The target was the chaperone NapD from Motilimonas: MSEVKEVHISSLVVYTSVEHVAAVAQAIEAMPEAEIYARDDQGKLVVVIENEGKKHILNTVETINQLDHVLNTSLVYHQVEELVSQCEEAQ

The starting binder was an antibody Fv, with heavy and light chains each numbered sequentially: VH: QVQLVQSGAEVKKPGSSVKVSCKASGGSFSNRAISWVRQAPGQGLEWMGGIILFVGAINYAQKFQGRVTITADESSAYMELSSLRSEDTAVYYCATDDPSVYTTALFYWGQGTLVTVSS VL: DIQMTQSPSTLSASVGDRVTITCRASQNIETKLAWYQQKPGKAPNLLIYKASNLHTGVPSRFSGSGSGTEFTLTISSLQPDDLATYYCQQYYLYSTFGQGTKVEVK

A model of the two together, with the target as the first chain:
């Protein structure tokens, strides 16, 4: 019997200041479901979040939005990928 | 997996411009970042800039700011370098990430495009 | 710009030797570091990303370590196929390559 799992992938832009971006990035990197994909020299971070459920993604986005020195977050991209467990096989 | 195929070699005169293309096939394109890296004869790798397609962000190395333009369409990225000088003679590479690991490390490289600038 | 300094610039070693290449960043780059191998006339190939993650298909004799400002690429037992130039790259803020380390046969 196959079990279908979904992987939710979201990309968001996190806005902070030049002087605080390193601390904000460090806090985001401490979240196992999040990765800093890119940053610029003006306090913008591109963050990718991967999780099995849409509710978990939104919780992570809210956690990031409430971090000290985060000015704004914008969800830019959301993708759902289907993962399929191995089926029984005949040898 | 994605494959990157670049446009062919070019010979250019000083003061002109060159536009190198990088076509992606065999994988999704729009969820990636594309970087341009050059290598002059006998020299090391030099990052010129890149585009993060899914947010539309473009960044240039300070050395090339004002001379380089990076653009993209549905399946290709382009790099245009203007006001060419002889020291711009180099192999120009495009390279991209792997979306499954979410880093801008350069997993997949084009074959390179030799641009020769001489009078 | 974040400066990346590799050492040594050239390394002469025998097949079977343990080879160590170091890369130093001018500021903290966390683990946003990659290593590449390049053979003459060819595009670079990714070896390691995130300082220590071995890219699929890369032989296990390659390993990476470090964080912050100091990073190391190690080849546990040099093979003839490993004779190449190696580059580190930071991708913490934009990107910068080290100047390269050429590995030659003694």

The site lay mostly across the target's strands. The heavy-chain loops surrounded target Y37 and reached a hydrophobic patch including I9, V13, V46 and V48. The light chain faced a more charged stretch of the target: E29 on a helix, E35 and R39 on a strand, and D40 and D41 in a loop. All structures and binding outcomes here were computed, and none was measured.

## Heavy-chain 103 and light-chain 30

The first candidate combined heavy-chain T103->G with light-chain E30->D, and it underperformed the starting design by a wide margin in silico. T103, in CDR-H3, had only grazed target Y37, while E30, in CDR-L1, sat near the like charge of target E29. Glycine can loosen a loop, and aspartate keeps the negative charge, but no reliable binding geometry emerged and neither mutation could be blamed individually.

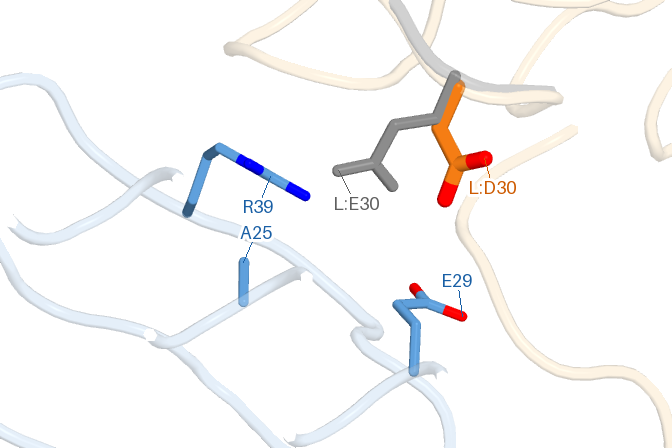
Light-chain E30->D is overlaid on the earlier pose, with the old side chain gray, the new one orange, and target A25, E29 and R39 blue. These views use one predicted model apiece and draw its polar contacts as dashes; the discussion ignores those that don't recur across predictions.

## Light-chain 94

Light-chain Y94->W underperformed the incumbent, still the starting design, in silico. This CDR-L3 tyrosine had rested against target D40 and D41, hydrogen bonding to both the backbone and side chain of D41. The variant could not be placed confidently, but a bulkier ring without a hydroxyl may have suited that acidic loop less well.

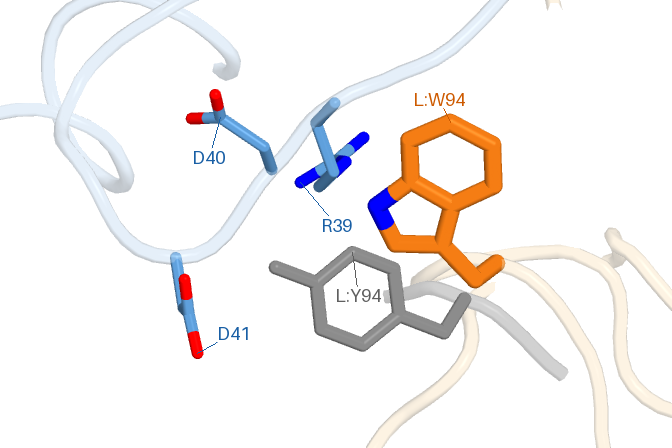
Light-chain Y94->W is shown with target R39, D40 and D41.

## Heavy-chain 103

On its own, heavy-chain T103->V heavily underperformed the incumbent in silico. Threonine's glancing contact with target Y37 did not explain so large a drop, and the variant had no dependable pose. Valine has nearly the same shape but lacks the hydroxyl, which may have helped organize CDR-H3.

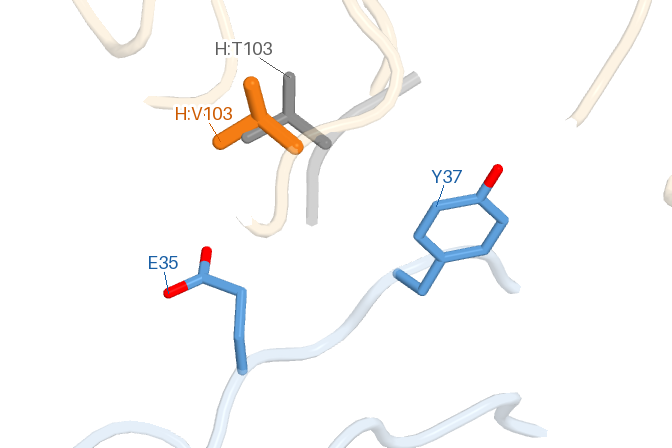
Heavy-chain T103->V is overlaid on the earlier pose beside target E35 and Y37.

## Heavy-chain 31 and light-chain 93

Pairing heavy-chain N31->Y with light-chain L93->D gave a candidate that greatly underperformed in silico. N31, in CDR-H1, had leaned on target Y77, and L93, in CDR-L3, on target R39 and D40. Tyrosine might have crowded the first spot, or aspartate might have been repelled by D40. With two mutations and an uncertain pose, the cause stayed open.

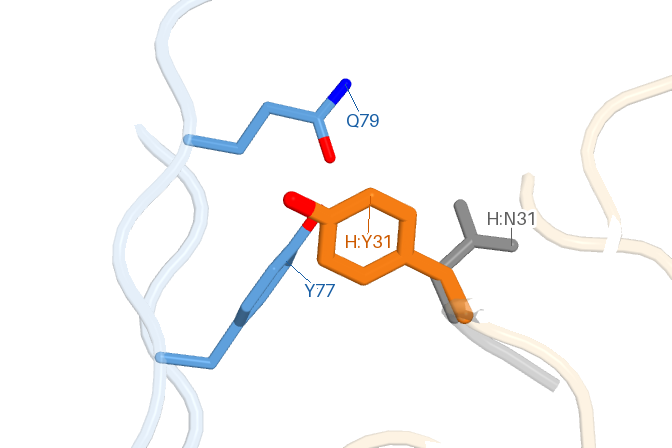
Heavy-chain N31->Y is superimposed on the earlier pose near target Y77 and Q79.

## Light-chain 32

Light-chain K32->L underperformed the incumbent severely in silico. From CDR-L1, the lysine had formed salt bridges with target E29 and E35 and a hydrogen bond to the backbone of I36. Leucine's side chain can do none of this, a plausible reason why the variant found no convincing pose.

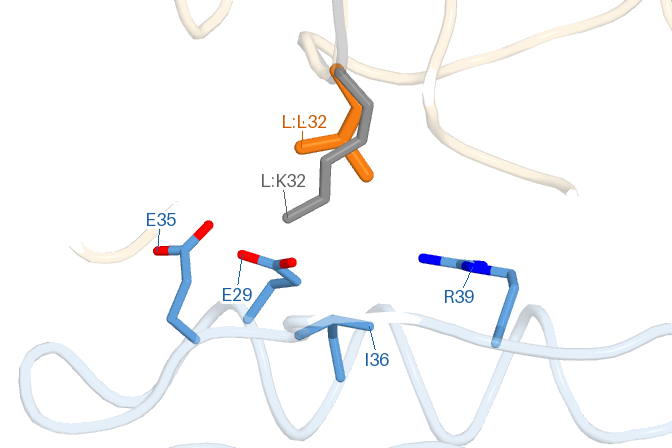
Light-chain K32->L is laid over the earlier pose among target E29, E35, I36 and R39.

## Heavy-chain 104

Heavy-chain T104->L outperformed the starting design in silico and became the incumbent. Threonine at this CDR-H3 position had packed against target Y37, whereas leucine reached both Y37 and A38. The longer, nonpolar side chain probably fitted that surface better. The gain came even though heavy-chain F54 lost its contact with target V46.

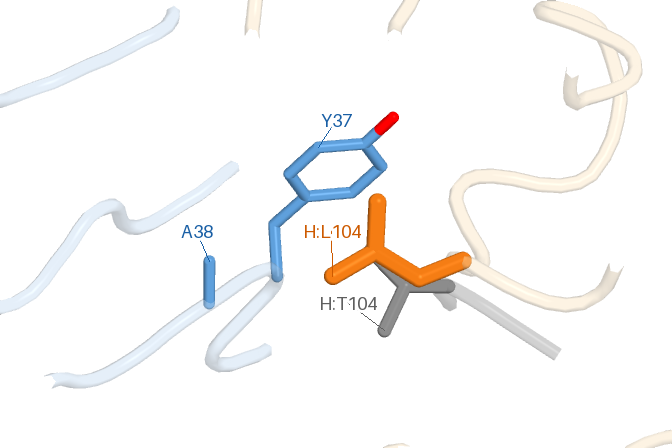
Heavy-chain T104->L appears beside target Y37 and A38.

## Heavy-chain 104 and light-chain 32

A candidate carrying heavy-chain L104->M and light-chain K32->I underperformed the new incumbent by a long way in silico. L104 had covered target Y37 and A38, while K32 still bonded to the backbone of target I36, though it now lay near the positive charge of target R39. The variant's placement was uncertain. Losing lysine was a reasonable suspect given K32->L, but methionine was never tested alone.

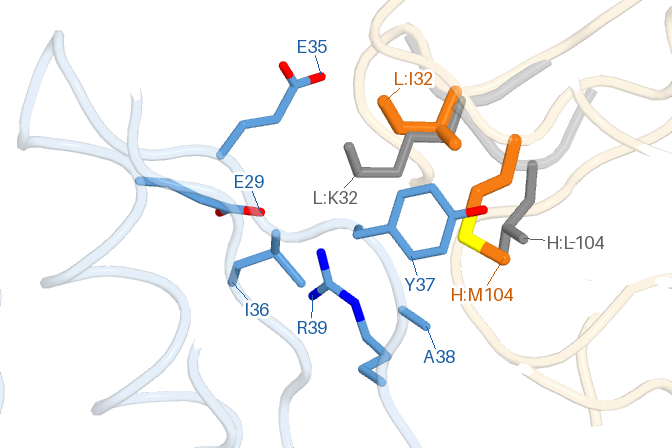
Heavy-chain L104->M and light-chain K32->I are overlaid on the earlier pose with target E29, E35, I36, Y37, A38 and R39.

## Valine at heavy-chain 104

With heavy-chain L104->V, the design sharply underperformed the incumbent in silico. No trustworthy pose showed what became of leucine's contacts with target Y37 and A38. Hydrophobicity alone was apparently insufficient. Valine, like the original threonine, is short and branches next to the backbone, a shape that may fit this loop poorly.

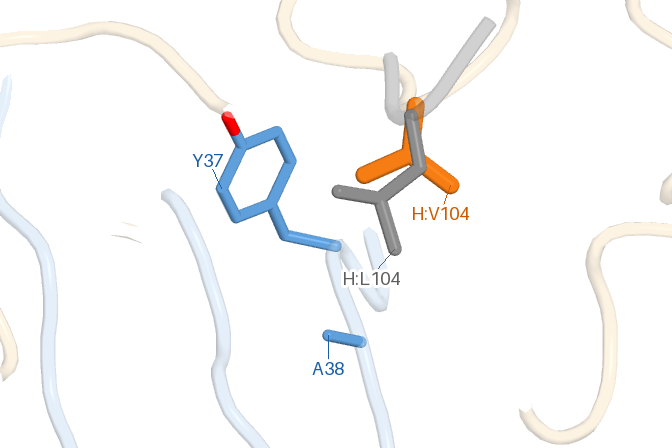
Heavy-chain L104->V is drawn with target Y37 and A38.

## Light-chain 92

Light-chain Y92->N also underperformed by a large margin in silico. Asparagine preserved both hydrogen bonds from this CDR-L3 position to target R39, but lost the packing against it. Light-chain K32 also lost its bond to the backbone of target I36. Aromatic rings pair well with arginine, and the result suggested that hydrogen bonds alone could not replace that broad contact.

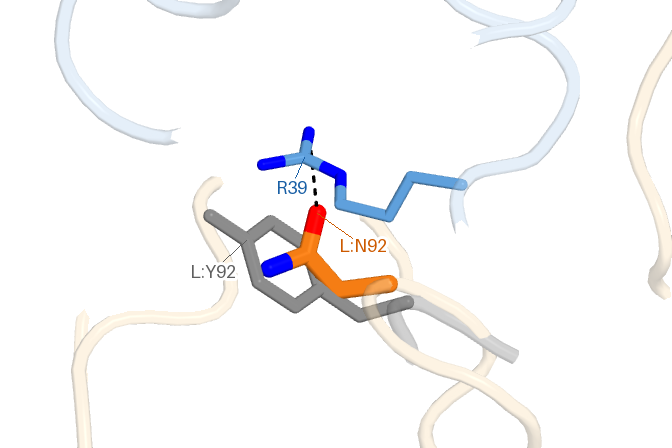
Light-chain Y92->N is shown next to target R39.

## Heavy-chain 52

In silico, heavy-chain I52->E greatly underperformed the incumbent. The CDR-H2 isoleucine had lain against target Y37, and the glutamate variant could not be positioned reliably. Burying a charge beside an aromatic ring, away from water, would probably be costly.

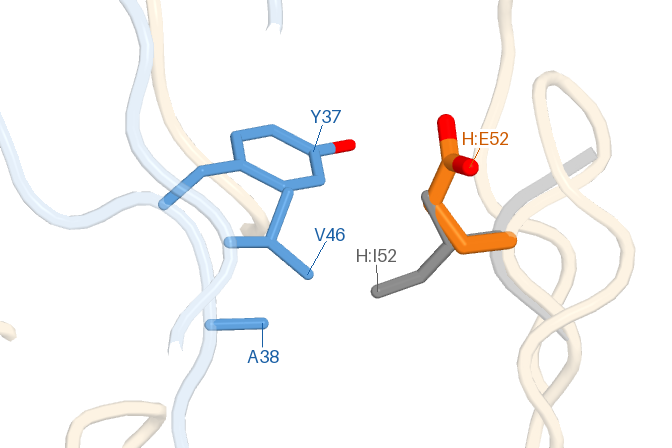
Heavy-chain I52->E is superimposed on the earlier pose near target Y37, A38 and V46.

## Heavy-chain 97 and light-chain 94

Together, heavy-chain D97->N and light-chain Y94->G underperformed the incumbent in silico. In CDR-H3, asparagine kept aspartate's hydrogen bond to target Y37. Glycine gave up all of tyrosine's contacts with target D40 and D41 and merely brushed R39. That looked like the larger loss, but heavy-chain A33 and I52 also stopped packing against target Y37, and the two mutations' effects could not be separated.

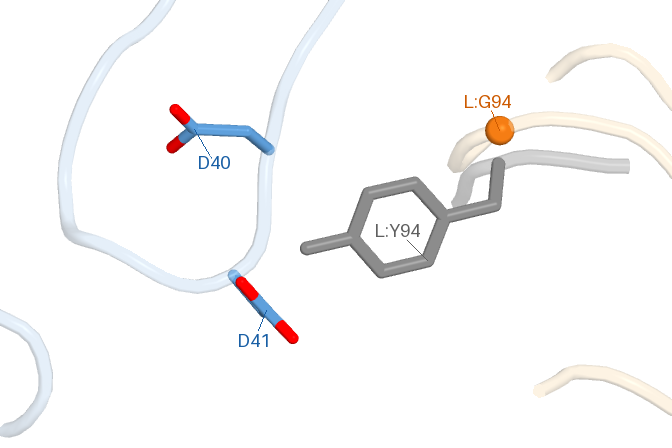
Light-chain Y94->G appears with target D40 and D41.

## Heavy-chain 102

Heavy-chain Y102->H outperformed the incumbent in silico and was carried forward alongside L104. Like tyrosine, histidine at this CDR-H3 position packed against target I9 and V48, and it added a hydrogen bond to target E50. A compact polar ring seemed well suited to the place where the hydrophobic patch met an acidic residue.

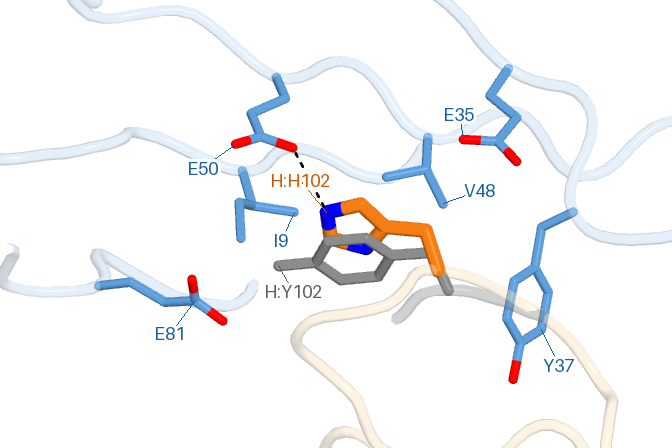
Heavy-chain Y102->H is shown among target I9, E35, Y37, V48, E50 and E81.

## Heavy-chain 54

The next mutation, heavy-chain F54->G, underperformed the updated incumbent in silico. The CDR-H2 phenylalanine had covered target S11 and Y37, while glycine only skimmed V76. Packing was also lost between heavy-chain A33 and target Y37, and between heavy-chain V55 and target V13, so the ring may have helped seat its neighbours.

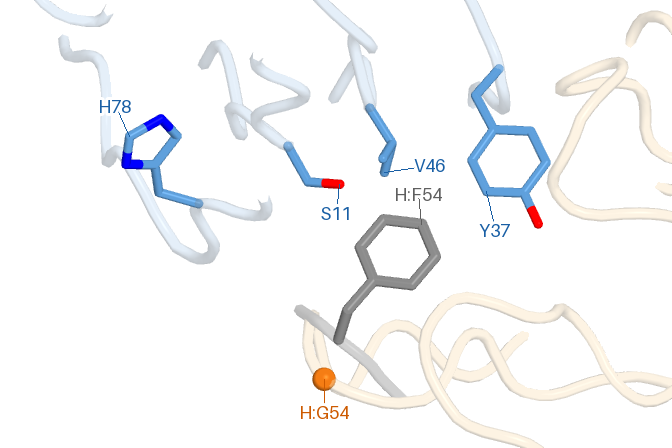
Heavy-chain F54->G is drawn with target S11, Y37, V46 and H78.

## Heavy-chain 56 and 57

The candidate with heavy-chain G56->D and A57->M outperformed the incumbent in silico and replaced it. Neither original CDR-H2 residue had touched the target consistently. Methionine now packed against target D40, K44 and V46, while aspartate just reached the oppositely charged K44.

Elsewhere, heavy-chain A33 traded packing against target Y37 for a backbone hydrogen bond, and heavy-chain D97 and H102 gained packing against target Y37 and E35, respectively. Methionine's long, flexible side chain offered a plausible explanation, but the credit belonged to the pair.

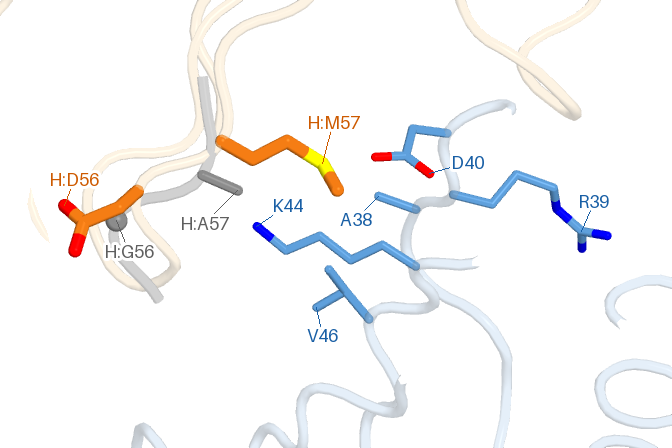
Heavy-chain G56->D and A57->M appear with target A38, R39, D40, K44 and V46.

## Proline at heavy-chain 104

Heavy-chain L104->P roughly tied with the incumbent in silico, so leucine stayed. Proline kept the contact with target Y37 but not A38. Heavy-chain A33 regained packing against target Y37, while heavy-chain M57 lost target K44 and V46, and heavy-chain H102 lost target E35. These contacts did not readily explain a tie, though proline's rigidity may have offset the losses.

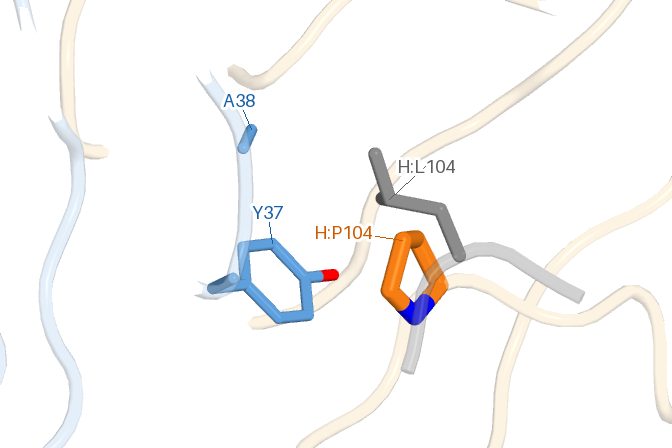
Heavy-chain L104->P is shown beside target Y37 and A38.

## What the predictions favored

The best design overall was: VH: QVQLVQSGAEVKKPGSSVKVSCKASGGSFSNRAISWVRQAPGQGLEWMGGIILFVDMINYAQKFQGRVTITADESSAYMELSSLRSEDTAVYYCATDDPSVHTLALFYWGQGTLVTVSS VL: DIQMTQSPSTLSASVGDRVTITCRASQNIETKLAWYQQKPGKAPNLLIYKASNLHTGVPSRFSGSGSGTEFTLTISSLQPDDLATYYCQQYYLYSTFGQGTKVEVK

It carried heavy-chain G56->D, A57->M, Y102->H and T104->L, with the light chain unchanged. It far outperformed the start in silico, and its interface was predicted with moderate confidence.

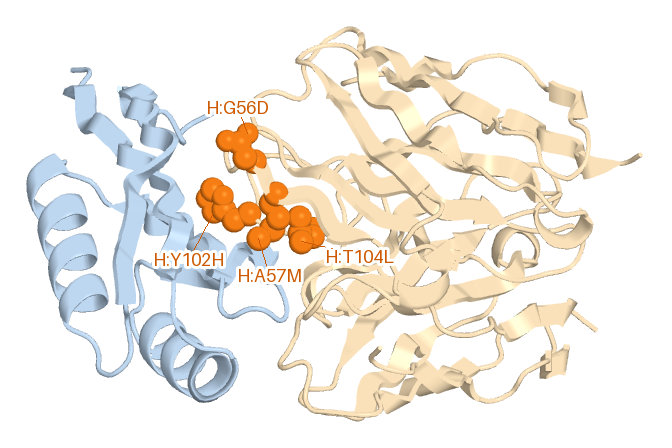
The whole final complex is shown with the target pale blue, the binder pale orange and the side chains that differ from the start as orange spheres.

On the heavy chain, the predictions favored surrounding target Y37 with nonpolar side chains: isoleucine at 52, an aromatic ring at 54, and leucine or proline at 104. They also favored histidine at 102, which combined hydrophobic packing with a bond to target E50, and the D56 and M57 pair, which extended CDR-H2 toward target K44.

On the light chain, they favored lysine at 32 by the target's glutamates and I36 backbone, tyrosine at 92 against target R39, and tyrosine at 94 bonding to target D41.

The changes to avoid, by these predictions, were glutamate at heavy-chain 52, glycine at 54 and valine at 103 or 104, along with a hydrophobic residue at light-chain 32, loss of the ring at 92 and tryptophan at 94. Heavy-chain T103 appeared worth keeping even though it hardly touched the target.